The binder covers a patch of β-strands and an adjoining loop on a T9SS type A sorting domain-containing protein from Cytophagales, and also reaches a nearby helix. It is a helical minibinder of 70 residues. All structures and binding changes described here come from computational prediction, and none is measured.

Target sequence: MKRILTVWIILLAASCKVFAQDGDSLRVQSETPDFFKSIHLFPNPAVEYINVKVDHAKATDIRVTLHNIIGNEMTIETEIIDEHTLRVRVKDFPVGYYLLALRDKNSRHTGTFKFVKR

Starting binder sequence: SNYAREMRRFRRFIREAEKERGPLTPEIFERYMRFMKEVKKEYGDNIPEELLEEIEQLWLKVLDKLEAAQ

The target's loop runs from Ile69 to Asn72, and its strands present His67, Tyr97, Leu99, Thr112 and Lys114. The binder meets this surface mainly with its second and third helices. Each step introduces one mutation into the incumbent, the best design so far, which is initially the starting sequence.

## Step 1: glutamate 49 to lysine

Binder Glu49, in the third helix, has no stable contact with the target. Its mutation to lysine is predicted to be roughly affinity-neutral and is not kept. The pose shifts, but Lys49 finds no lasting partner either, which probably explains why reversing the charge matters little.

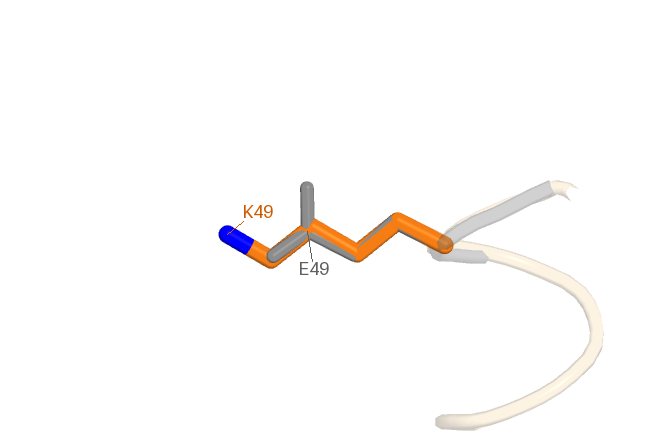
Glutamate 49 (gray) to lysine (orange), with the old binder laid onto the new pose; target residues, blue in other close-ups, are too distant to be drawn. These views use one predicted model apiece and draw its polar contacts as dashes; only those that persist from model to model count as bonds in the text.

## Step 2: leucine 24 to glutamate

Binder Leu24, in the loop before the second helix, rests against target Thr112. The predicted outcome for glutamate, relative to the incumbent, is a large loss. The variant cannot be placed reliably on the target. A carboxylate is costly to remove from water and may be ill suited to this packing site.

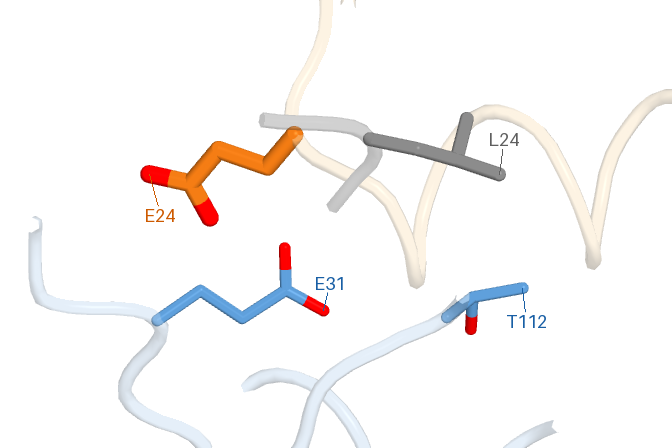
Leucine 24 to glutamate, superposed on the earlier pose, with target Glu31 and Thr112.

## Step 3: methionine 36 to asparagine

Binder Met36, in the second helix, lies against target Ile70. When introduced here, asparagine severely impairs predicted binding. No well-defined complex emerges, plausibly because a short, polar amide cannot cover the isoleucine as flexible, nonpolar methionine does.

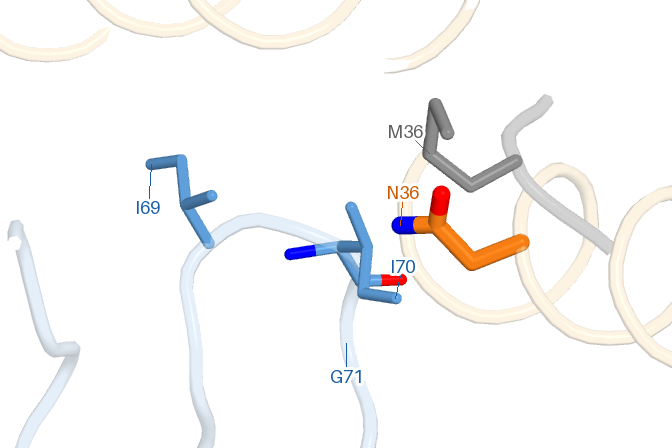
Methionine 36 to asparagine, beside target Ile69, Ile70 and Gly71.

## Step 4: proline 26 to tryptophan

Binder Pro26, at the start of the second helix, only grazes target Thr110. Tryptophan is expected to leave the binder about as able to bind, so proline stays.

In a shifted pose, Trp26 contacts target Glu31, Ala101, Thr110 and Thr112 and makes a backbone hydrogen bond to that glutamate. Binder Phe29 gains contact with target Ala101, while binder Tyr32 loses its packing against target Ile69. The gains and the loss may offset each other, so a wider footprint need not be a better one.

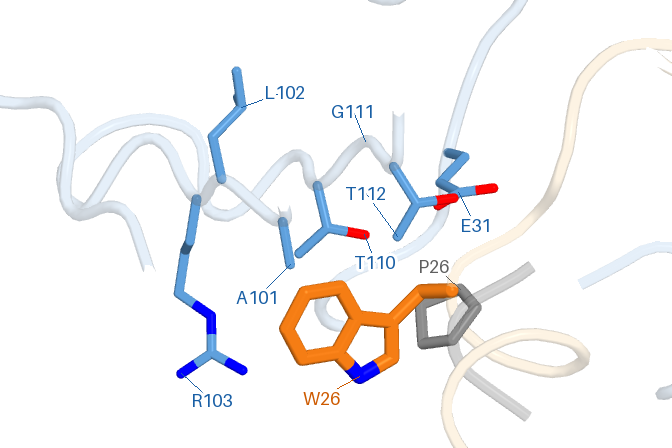
Proline 26 to tryptophan, among target residues including Glu31, Ala101, Thr110 and Thr112.

## Step 5: tyrosine 32 to isoleucine

Binder Tyr32, in the second helix, leans on target Ile69 and hydrogen-bonds to its backbone. For the isoleucine variant, computed affinity declines sharply. Its placement is uncertain, but isoleucine lacks both the reach of the ring and the hydroxyl, so it probably cannot reproduce that hydrogen bond.

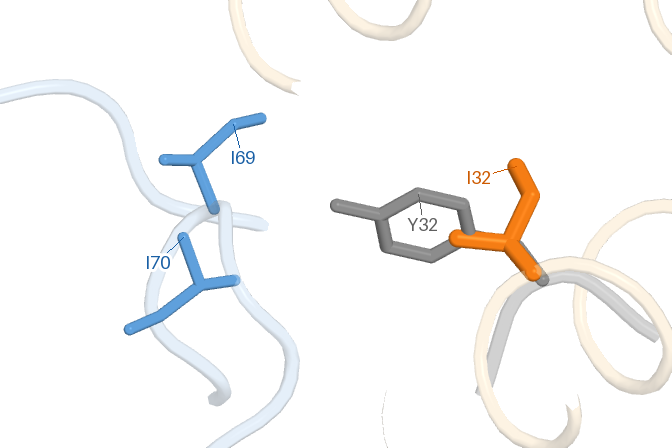
Tyrosine 32 to isoleucine, superposed on the earlier pose, with target Ile69 and Ile70.

## Step 6: phenylalanine 29 to leucine

Binder Phe29, in the second helix, spans target His67, Leu99 and Thr112. Leucine is evaluated here and hurts predicted binding. The modelled complex is too uncertain to assign contacts. Since leucine is also nonpolar, the result suggests that the breadth of the ring matters on these strands.

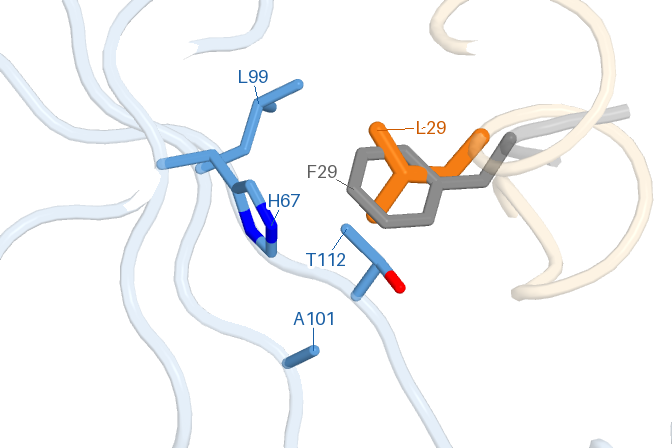
Phenylalanine 29 to leucine, superposed on the earlier pose, with target His67, Leu99, Ala101 and Thr112.

## Step 7: lysine 40 to phenylalanine

Binder Lys40, in the second helix, hydrogen-bonds to target Asn72. The prediction classes phenylalanine as affinity-reducing. No dependable pose results, perhaps because a phenyl ring cannot replace the amino group as a donor at this polar edge.

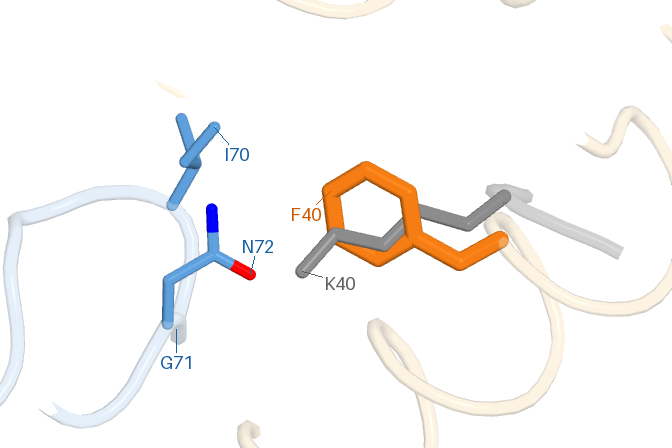
Lysine 40 to phenylalanine, near target Ile70, Gly71 and Asn72.

## Step 8: glutamate 56 to aspartate

Binder Glu56, in the third helix, sits against target Ile69. Compared with the incumbent, aspartate brings a large loss in computed binding. The new contacts are unresolved. Because the charge is unchanged, the likely causes are aspartate's shorter reach and lower helix propensity.

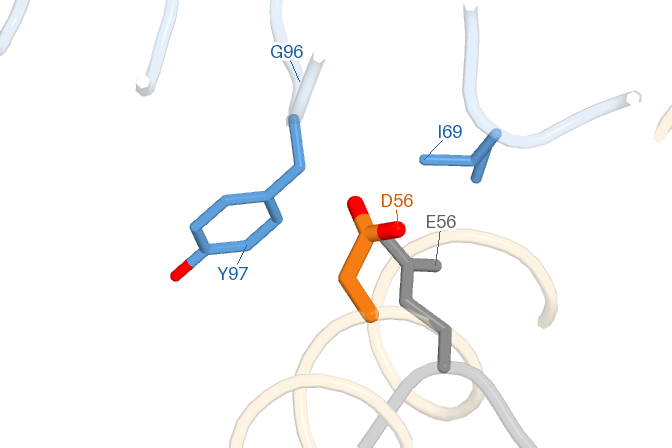
Glutamate 56 to aspartate, near target Ile69, Gly96 and Tyr97.

## Step 9: leucine 60 to phenylalanine

Binder Leu60, in the third helix, touches target Ile69 and Tyr97. Introducing phenylalanine is predicted to impair binding greatly. The binder no longer docks convincingly, and the larger, rigid ring may crowd a space that leucine already fills.

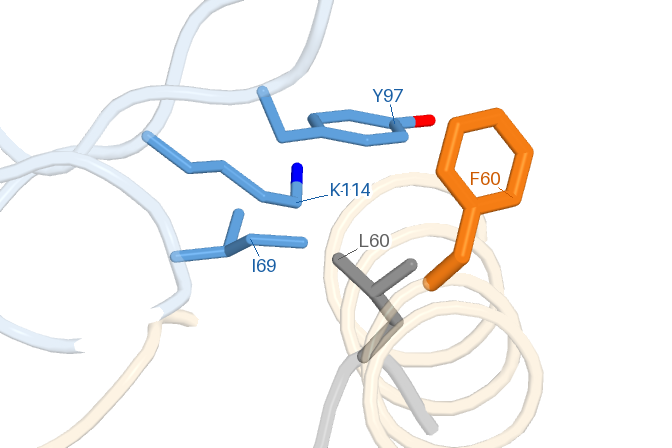
Leucine 60 to phenylalanine, with target Ile69, Tyr97 and Lys114.

## Step 10: leucine 60 to tyrosine

Binder Leu60, still against target Ile69 and Tyr97, now becomes tyrosine. This variant is expected to be less able to bind than the incumbent. Its pose is also uncertain. The loss is smaller than with phenylalanine, but both results suggest that an aromatic ring fits poorly here.

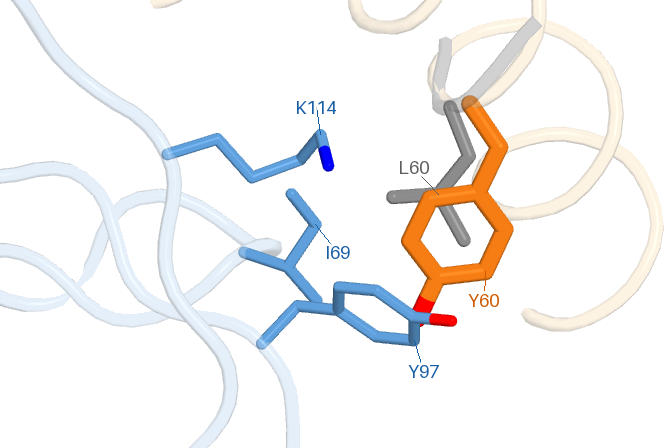
Leucine 60 to tyrosine, superposed on the earlier pose, with target Ile69, Tyr97 and Lys114.

## Step 11: tryptophan 59 to methionine

Binder Trp59, in the third helix, also abuts target Ile69. With methionine, predicted affinity falls steeply. No reliable arrangement of the chains is found. The slender side chain probably cannot replace the broad indole, either against the target or between the binder's own helices.

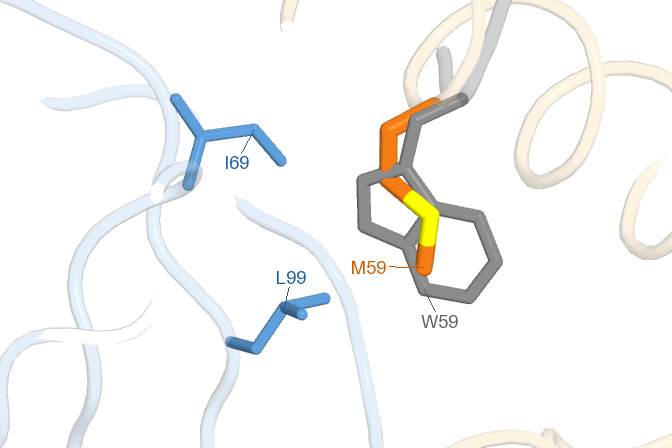
Tryptophan 59 to methionine, superposed on the earlier pose, with target Ile69 and Leu99.

## Step 12: phenylalanine 29 to threonine

Binder Phe29, which covers target His67, Leu99 and Thr112, is next mutated to threonine. On evaluation, the mutation hurts modelled binding. The pose is again ill defined, and as with leucine, a smaller side chain presumably leaves the strands incompletely covered.

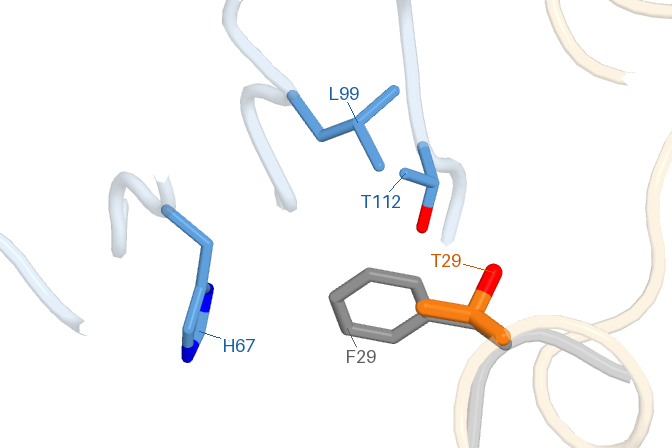
Phenylalanine 29 to threonine, superposed on the earlier pose, with target His67, Leu99 and Thr112.

## Step 13: proline 23 to glycine

Binder Pro23, in the loop before the second helix, contacts target Phe36. Glycine is predicted to be affinity-enhancing, and this variant becomes the incumbent. The pose shifts and Gly23 has no persistent target contact, so the contacts do not explain the gain. One possibility is that a freer backbone lets the loop settle more favorably.

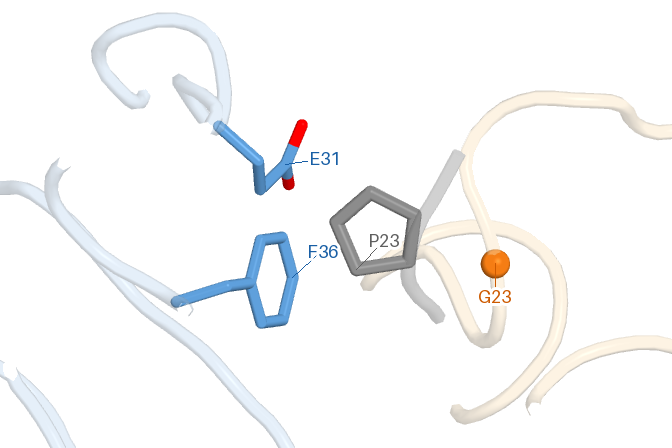
Proline 23 to glycine, near target Glu31 and Phe36.

## Step 14: glutamate 56 to lysine

In the incumbent carrying Gly23, binder Glu56 still lies against target Ile69. The predicted outcome for lysine is a gain, and the mutation is carried forward. Lys56 touches the same isoleucine. Taken with the aspartate result, this suggests that the site needs a long side chain whose methylene groups supply nonpolar surface. The positive charge may help too, although no new salt bridge appears.

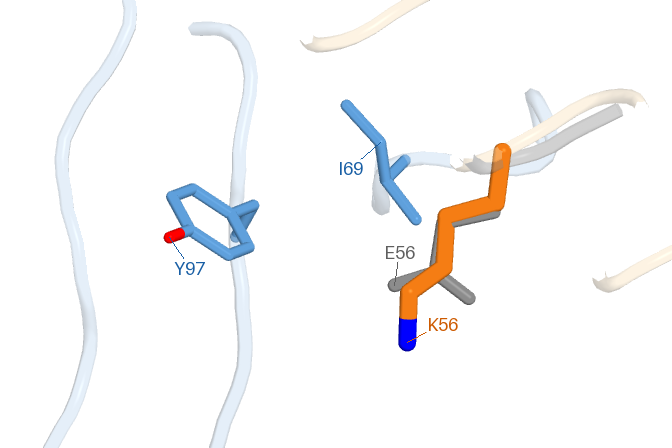
Glutamate 56 to lysine, beside target Ile69 and Tyr97.

## Step 15: leucine 52 to phenylalanine

Binder Leu52, in the third helix, makes only glancing contact with target Ile70 in the incumbent. Placed here, phenylalanine strongly impairs computed binding. Phe52 holds no consistent contact with the target. Losing so light a touch hardly explains the size of the effect, and the ring may instead disturb the binder's own packing.

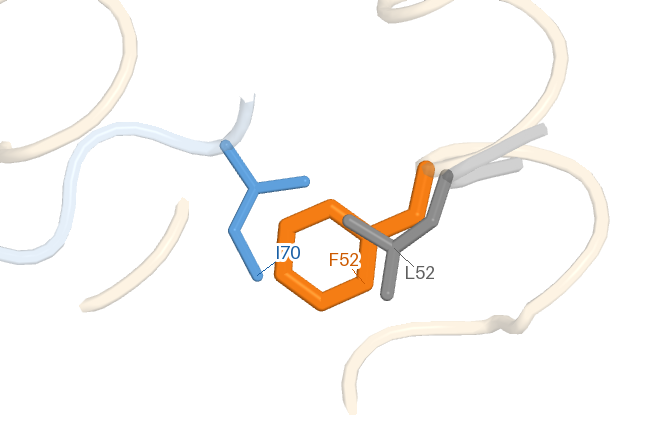
Leucine 52 to phenylalanine, near target Ile70.

## Step 16: tyrosine 32 to methionine

In the incumbent, binder Tyr32 hydrogen-bonds to the backbone of target Ile69. Methionine is expected to leave the binder far less able to bind. The complex cannot be modelled with confidence. Like isoleucine, methionine removes the ring and the hydroxyl together, so either or both may be what the site needs.

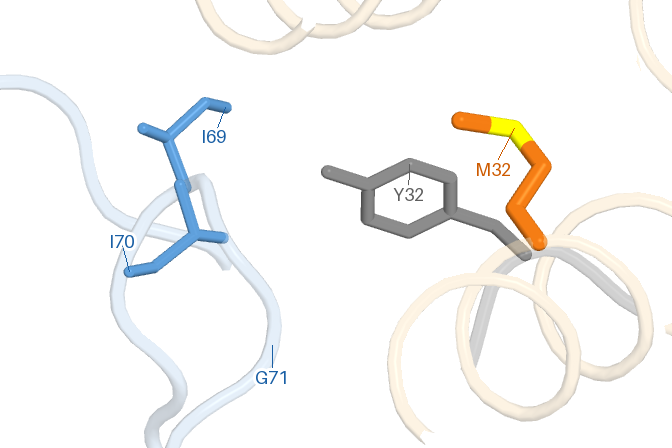
Tyrosine 32 to methionine, superposed on the earlier pose, with target Ile69, Ile70 and Gly71.

## Step 17: leucine 24 to phenylalanine

Binder Leu24, now next to Gly23, touches target Thr112. For the phenylalanine variant, predicted affinity improves greatly, and it becomes the incumbent.

Phe24 lies against target Leu99, Thr112 and Phe113. Binder Phe24 and Thr25 both form backbone hydrogen bonds to target Thr112, and binder Pro26 settles onto target Thr110 and Thr112. The larger nonpolar ring appears to hold the loop along the target strand, a role consistent with the poor result for glutamate here.

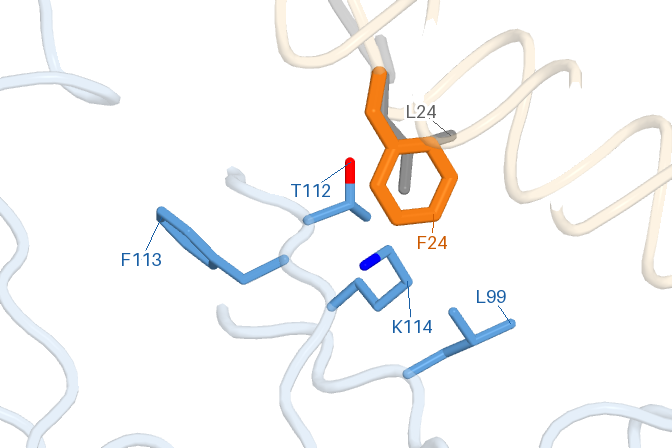
Leucine 24 to phenylalanine, with the old binder laid onto the new pose, beside target Leu99, Thr112, Phe113 and Lys114.

## The resulting design

The best design combines proline 23 to glycine, leucine 24 to phenylalanine and glutamate 56 to lysine. Its interface is confidently modelled, and it is predicted to bind far better than the start. Phe24 and Lys56 are examined only in binders carrying Gly23, so their benefits may depend on it.

Final binder sequence: SNYAREMRRFRRFIREAEKERGGFTPEIFERYMRFMKEVKKEYGDNIPEELLEEIKQLWLKVLDKLEAAQ

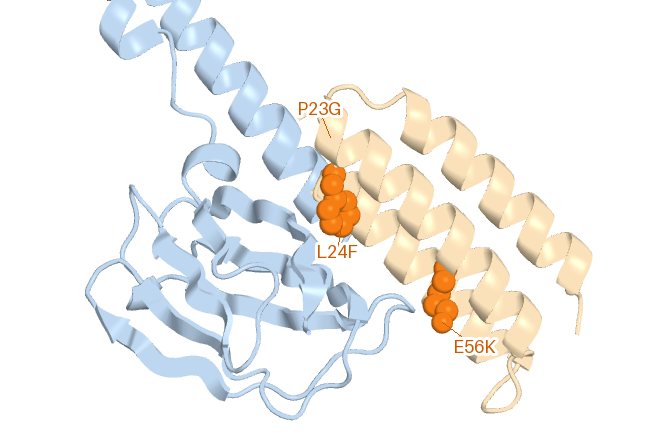
The final complex, with the target pale blue, the binder pale orange and the mutated side chains at binder positions 23, 24 and 56 as orange spheres.

## What the target favors

The predictions favor a binder that surrounds target Ile69 and Ile70 with well-fitted nonpolar surface. In the binder this means flexible Met36, broad Trp59, leucines at 52 and 60, and a long side chain at 56, where lysine does best of those tried. Binder Tyr32 and Lys40 add hydrogen bonds to the same target loop.

Over the target's strands, the predictions favor phenylalanine rings at binder positions 24 and 29, with glycine at 23 and a loop backbone that hydrogen-bonds to target Thr112. Salt bridges from binder Asp64 and Glu67 to target Lys114 appear in both the starting and final models, although their contribution is untested.

The changes to avoid, by the same predictions, are a negative charge at binder position 24, smaller nonaromatic residues at 29, 32 and 59, short polar residues at 36 and 56, and aromatic rings at 40, 52 and 60.